The starting design was an 87-residue minibinder that lay against its target, a polysaccharide biosynthesis domain-containing protein from Bilateria, mainly through its second and third helices and the loop after its first. All structures and binding effects described here were computed rather than measured, and may be mistaken.

Target sequence: MDNTSKLNDLGLGGAQQSEGPLPSTSAEDYMNDPILEEQWAMKAFQHAETYFNLLCSIESKKLRLTRHDDEIYSRFRAVFPDLKVDILDENQIKSVEGKELWRSFCEEFKELIEDYNYGTLIRTDSKGEYSSDNSFLVVRIQFYAIEIARNREGANDTIRDSFGSKKL

Starting design: QIEKILKKLRKNAKKFSKIVVKAVEKDEEVDFEEFEKKQLKEMKNIFKSSPGMSKKEKFELIKEFQKMLKEEFFKALEKLKKKKKRR

This is the structural model for those sequences.
Amino acid sequence: MDNTSKLNDLGLGGAQQSEGPLPSTSAEDYMNDPILEEQWAMKAFQHAETYFNLLCSIESKKLRLTRHDDEIYSRFRAVFPDLKVDILDENQIKSVEGKELWRSFCEEFKELIEDYNYGTLIRTDSKGEYSSDNSFLVVRIQFYAIEIARNREGANDTIRDSFGSKKL
Amino acid sequence: QIEKILKKLRKNAKKFSKIVVKAVEKDEEVDFEEFEKKQLKEMKNIFKSSPGMSKKEKFELIKEFQKMLKEEFFKALEKLKKKKKRR
Repeated sequence: MDNTSKLNDLGLGGAQQSEGPLPSTSAEDYMNDPILEEQWAMKAFQHAETYFNLLCSIESKKLRLTRHDDEIYSRFRAVFPDLKVDILDENQIKSVEGKELWRSFCEEFKELIEDYNYGTLIRTDSKGEYSSDNSFLVVRIQFYAIEIARNREGANDTIRDSFGSKKL
Repeated sequence: QIEKILKKLRKNAKKFSKIVVKAVEKDEEVDFEEFEKKQLKEMKNIFKSSPGMSKKEKFELIKEFQKMLKEEFFKALEKLKKKKKRR
């Protein structure tokens, strides 16, 4: 049984504007948590499923996430030149220094990205699928920055072969 | 009533898979934000037309739709591959 209070305690700053917890586990676990049944949780679940379905279906370099991908990517690598996107270090992101850098980065996009602070599921290891062991909460702009980098830098290139449509 | 909803979901899955396959055929980008927003709108319309549906039932329909979408992607992309090999 998942603890929605734990998800809210992740401290992602902008999750409160999104007004809801995000699924961090399988669909069945998500449906069995009364707090995760809220309307916002349904949108977050569909968001993650839709994104992963596209990664399974097309070349990741052909996936544009926003109208502002070039600016998001340019700023991401200017602020985080060495951040490894293939497997995320959740502890580094949550450190005092990491939180400060990400807070400043996220604030740059407050006016450009309407849902910049919505709570969003991201995969920890880019080679895996969404699962309770391979996902955690970030804000939407962090998802965009990291996934744009993953798509442009090749971290998502194997997903289509590993999890493509034929796996059903 | 459930049969009608499932048919609408399959029709939508085919519609969205055609968008992606057309982009692949033309070597064009797919806009994720626009794609996801359109899916939310269509799913909202289905929920609106079936007002007695519980939250759990809505999640089951979302899961079923995503499964249908994956199936339709696979079928359409496989047909595109075969078409290109015949050339």

The binder's V30, F32 and E33 formed backbone hydrogen bonds with target K62, R64 and L65, supported by salt bridges from D27 and E29. F32 also sat in a pocket lined by target H47, T50, Y51, L54, L63, L65 and F143. Along binder helix 3, K58, F59, I62 and K63 covered the area around target M42 and F45, while Q66 hydrogen-bonded to target T50 and N53. Each variant was made from and compared with the template, the best design up to that point. Substitutions always refer to the binder.

V20L + F32H + K58H left the modelled interface about level, and the template stayed. In helix 1, L20 leaned more firmly on target L54 and I58 than valine had. H32 kept its backbone bond but gave up target T50, L63 and F143, and H58 met target M42 as lysine had. Binder V24, F73 and L77 each lost a contact too. Gains may have offset losses, so the result did not show that histidine alone could replace F32.

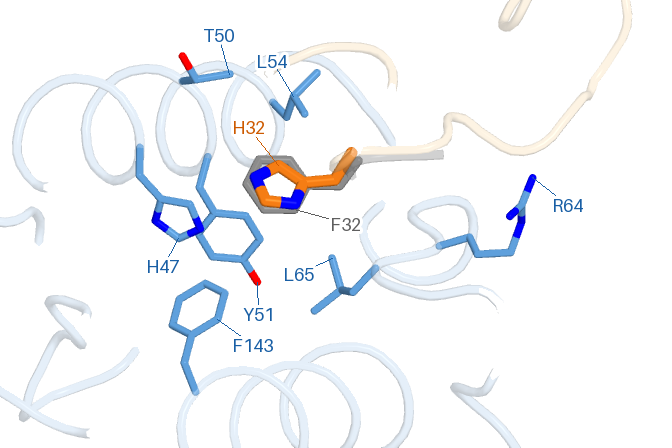
F32H is shown among target H47, Y51, L54 and F143, with the old side chain gray, the new one orange and target residues blue. Dashes in these pictures mark polar contacts in a single prediction; some don't hold up in repeat predictions, and the text doesn't count them.

F32W was computed to be unfavorable. Tryptophan retained the backbone bond to target R64 and much of the pocket, but no longer reached target L63 or F143. A new salt bridge from binder E36 to target R140 did not make up the difference. The larger ring probably could not seat itself as phenylalanine had.

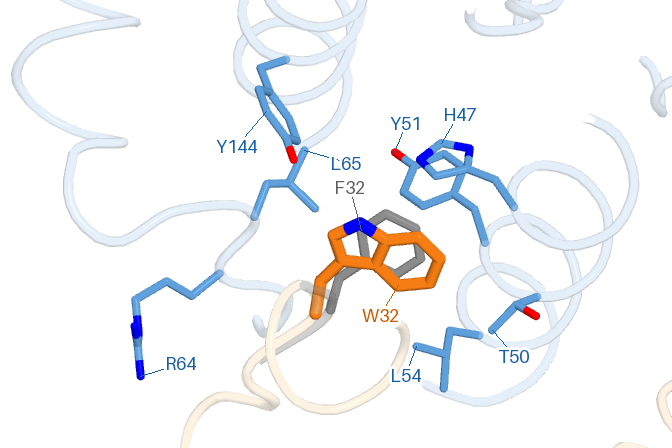
F32W is shown with target H47, T50, Y51, L54 and L65.

K38L was predicted to be neutral and was not kept. Neither lysine nor leucine at this helix 2 position made lasting contact with the target, so the added hydrophobic surface apparently had no partner there.

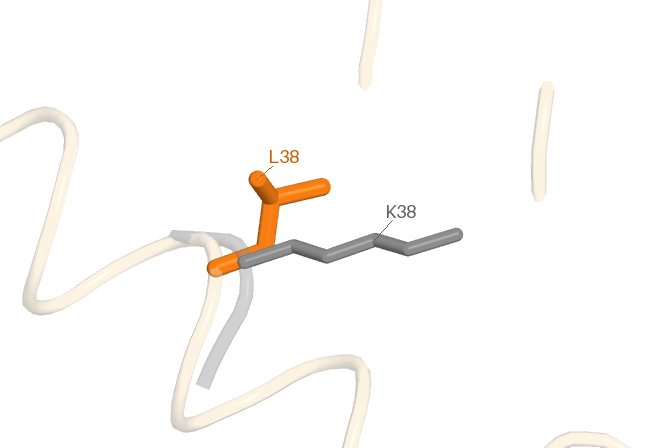
K38L is shown with no target residue near enough to draw.

With V20Y + V24W + D31E, the modelled interface deteriorated sharply. The two helix 1 valines had lain by target I58, and loop residue D31 had grazed target R64 and L65. The variant could not be placed reliably, leaving its contacts unknown. Two bulky aromatics may have crowded the site or disturbed the binder's fold, but no single substitution could be blamed.

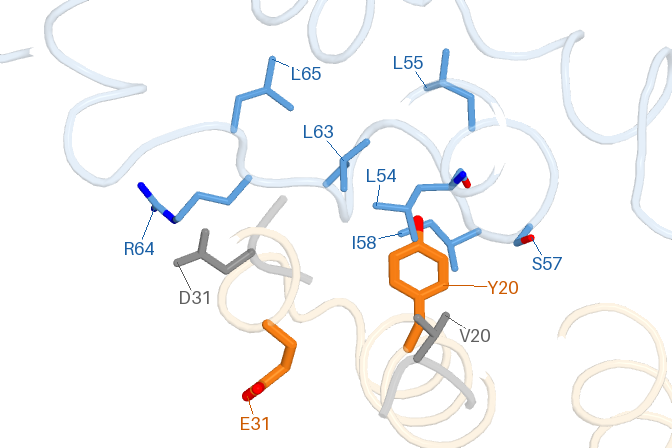
D31E and V20Y are overlaid on the template's pose, near target L54, I58, R64 and L65.

K55F was computed to be favorable and became the template. Lysine at this helix 3 position had only brushed target M31, E38 and M42. Phenylalanine rested against target E38 and M42, and nearby binder F59 picked up target L10. Covering the methionine and the glutamate's nonpolar stem seemed to be worth more than a loosely placed positive charge.

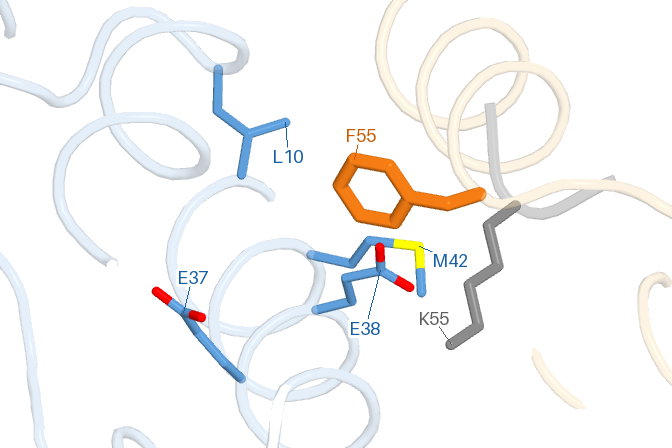
K55F is shown with target L10, E37, E38 and M42.

E33I + F55H + F73Y was expected to hurt considerably. I33 touched target L65, T66 and Y144, but the backbone bond that E33 had made to L65 was gone. H55 lost target M42, and Y73 exchanged contact with target N53 and L54 for a hydrogen bond to the backbone of target S57. Binder F32 also slipped from target L63 and F143. Removing the charge beside target D115 evidently did not outweigh these scattered losses.

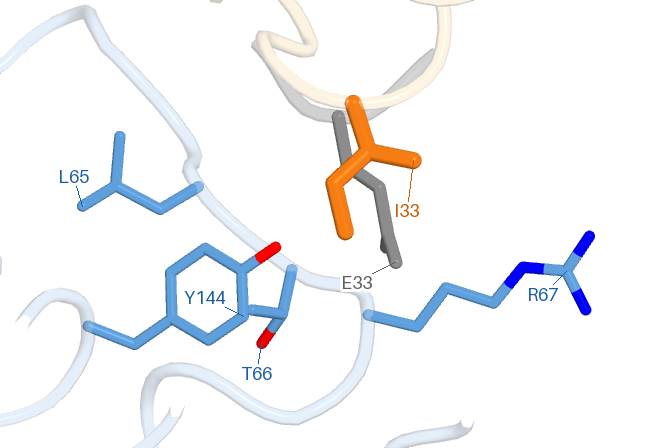
E33I is shown with target L65, T66, R67 and Y144.

L40N + F55R + L69Y made no appreciable difference to the prediction, and the template was unchanged. R55 left target E38 and M42 for I35, and binder F73 lost target N53 and L54. Meanwhile two marginal leucines gave way to hydrogen bonds, from N40 to target Q46 and from Y69 to target S57. These may have compensated for the missing phenylalanine.

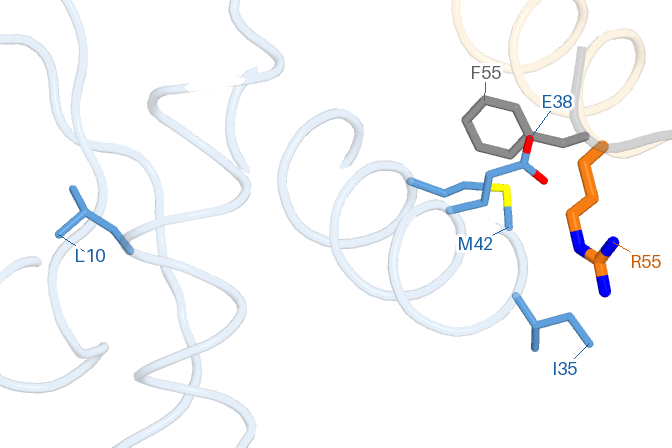
F55R is shown with target L10, I35, E38 and M42.

E36Y + Q39N + F55M was also computed to be neutral and was set aside. In helix 2, Y36 kept the glutamate's contacts, added target Q46 and bonded to the backbone of target K43, while the shorter N39 lost the hydrogen bond to target T50. M55 still covered target E38 and M42, suggesting that a flexible hydrophobic chain could do some of the ring's work.

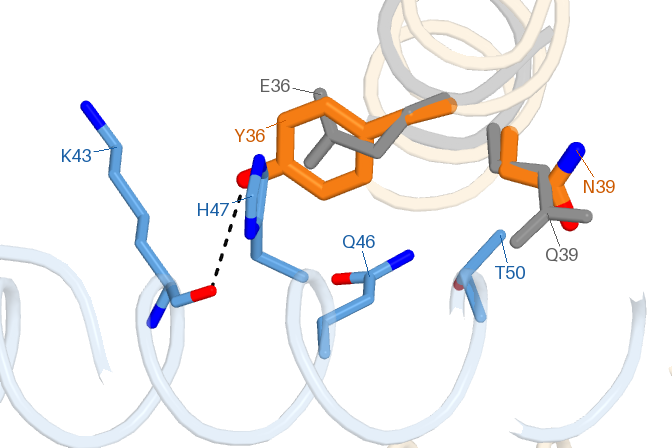
E36Y and Q39N are shown with target K43, Q46, H47 and T50.

E29D + E33Y + Q66K was computed to be strongly unfavorable. The shorter D29 lost the salt bridge to target R64. Y33 found a hydrogen bond to target E114 but lacked the backbone bond to L65, and K66 held target T50 while releasing N53. Each substitution removed a polar link, and their shares of the damage could not be separated.

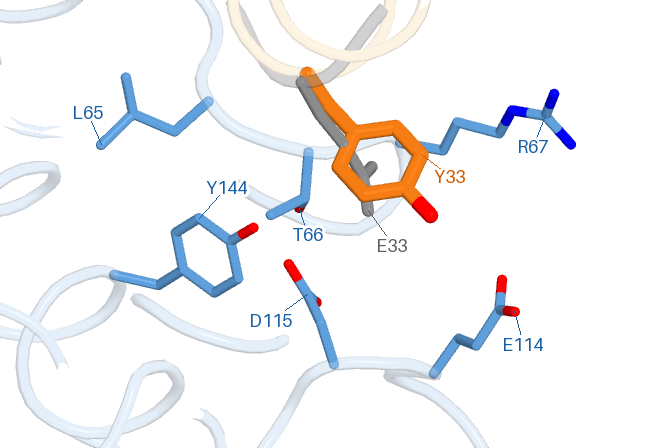
E33Y is shown with target L65, E114, D115 and Y144.

The modelled interface deteriorated with F32L + M43L + F74M. L32 kept target Y51, L65 and F143 but left H47, T50, L54 and L63. Position 43 remained at the fringe of target Q46, and position 74 shifted from target S165 to G164. The underfilled pocket looked the likeliest cause, although this variant alone could not establish that.

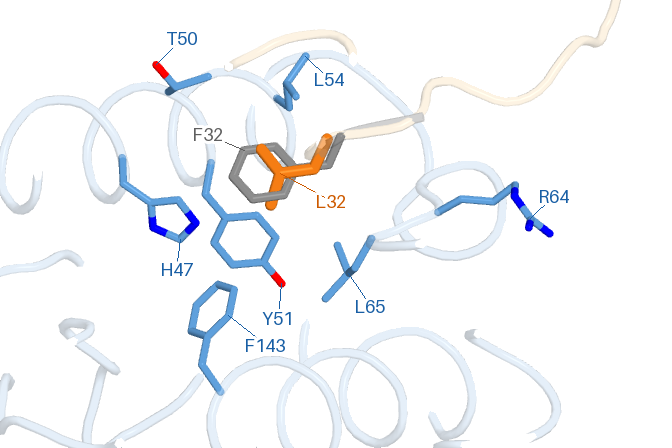
F32L is shown with target H47, Y51, L54, L65 and F143.

F32L on its own was likewise expected to hurt. The same pocket contacts disappeared while the backbone bond to target R64 survived, so leucine was enough to incur a penalty. With tryptophan also unfavorable, the pocket appeared to select for shape as well as hydrophobicity. A flat ring of moderate size would fit these results and the tolerated histidine combination.

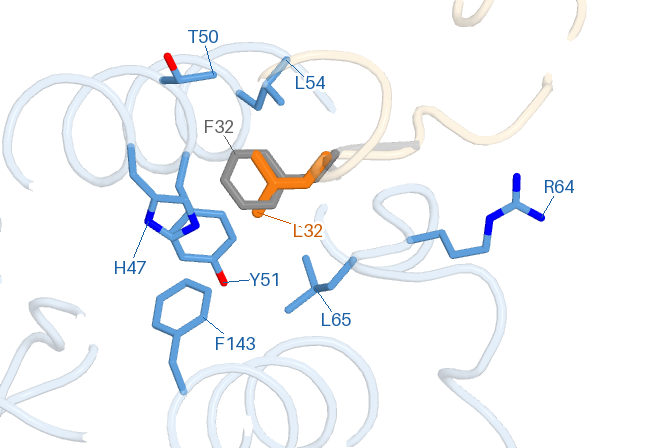
The single substitution F32L is shown with target T50, Y51, L54, R64 and F143.

For E28R + Q66R + L77D, the computed effect was highly unfavorable. Loop position 28 stayed only loosely near target K62. R66 bonded to target T50 and the backbone of Q46 but lost N53, and D77 gave up the leucine's contact with target S57. Binder F73 also came away from target N53 and L54. Both variants with a long cation at 66 had thus lost the N53 bond and fared badly, which implicated that position without isolating it.

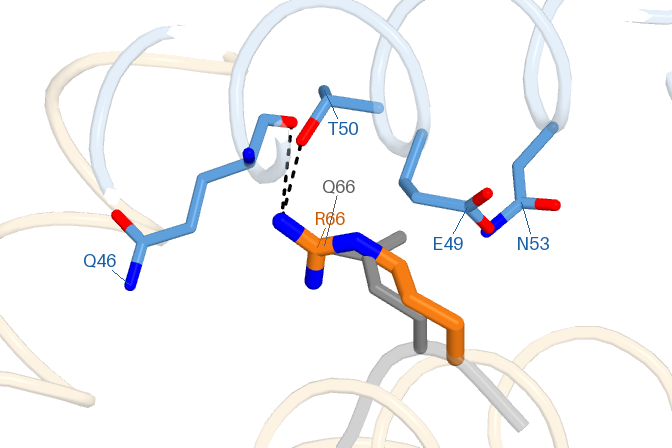
Q66R is shown with target Q46, E49, T50 and N53.

F55Q made the modelled interface deteriorate. Glutamine only skimmed target E38, Q39 and M42, much as the original lysine had skimmed this patch. This supported the inference that phenylalanine helped through nonpolar contact, and that merely removing the lysine's charge was not enough.

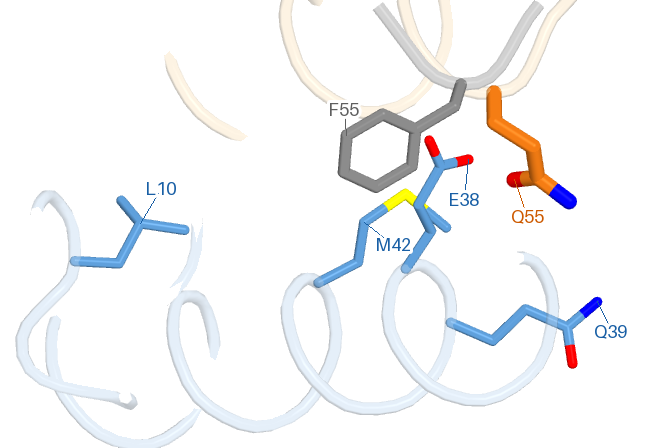
F55Q is shown with target L10, E38, Q39 and M42.

With Q39V + K70G + F73L, the modelled interface improved, and all three substitutions entered the template. V39 traded a hydrogen bond to target T50 for contact with Q46. G70 replaced a lysine that was by then hardly engaged, and L73 kept target N53 and S57 while losing L54. Elsewhere, binder Q66 gained a bond to the backbone of target T50, and F74 reached target G164. Smaller side chains may have let helix 3 settle better, but the credit belonged to the group.

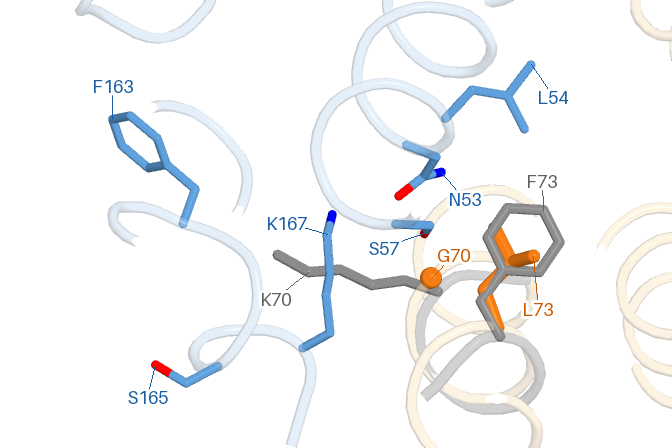
F73L and K70G are shown with target N53, L54, S57 and K167.

E28Q was expected neither to help nor to hurt, and was not adopted. The glutamate had been at the edge of target K62, and glutamine found no stable partner, consistent with a position that contributed little.

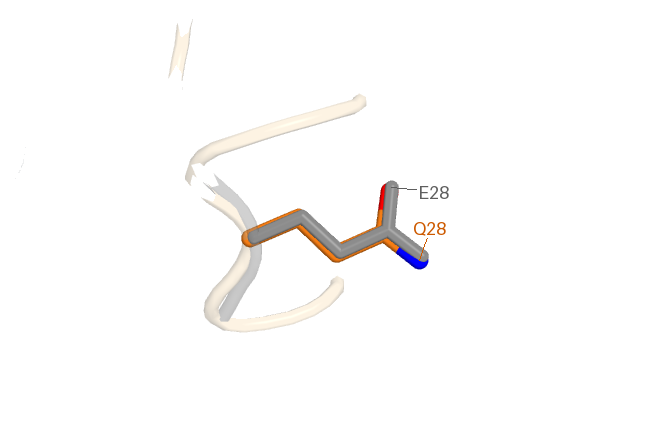
E28Q is shown without target residues, none being close enough to draw.

The best design overall carried Q39V + K55F + K70G + F73L. Its interface was modelled with confidence and computed to be far more favorable than that of the start.

Final design: QIEKILKKLRKNAKKFSKIVVKAVEKDEEVDFEEFEKKVLKEMKNIFKSSPGMSFKEKFELIKEFQKMLGEELFKALEKLKKKKKRR

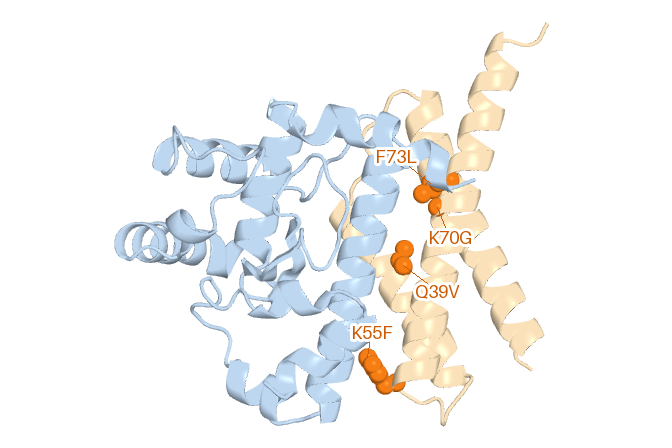
The final complex is shown with the target pale blue, the binder pale orange and the substituted side chains as orange spheres.

The predictions favored a binder that held this target in three places. The first was the target loop from K62 to L65 and its adjoining pocket, served by backbone bonds from binder positions 30, 32 and 33, acidic side chains at 27, 29 and 31, and phenylalanine at 32. The second was the patch of target L10, M42 and F45, which suited hydrophobic binder residues F55, F59 and I62. Between them, binder Q66 bridged target T50 and N53 with an amide able to both donate and accept hydrogen bonds, and smaller residues at 39, 70 and 73 were favored as a set.

The predictions argued directly against leucine or tryptophan at binder position 32, and against lysine or glutamine at 55. On the weaker evidence of combined substitutions, they also discouraged bulky aromatics at 20 and 24, cations at 66, and replacements at 33 that lost the backbone bond. The substitutions tried singly at the peripheral positions 28 and 38 offered no predicted gain.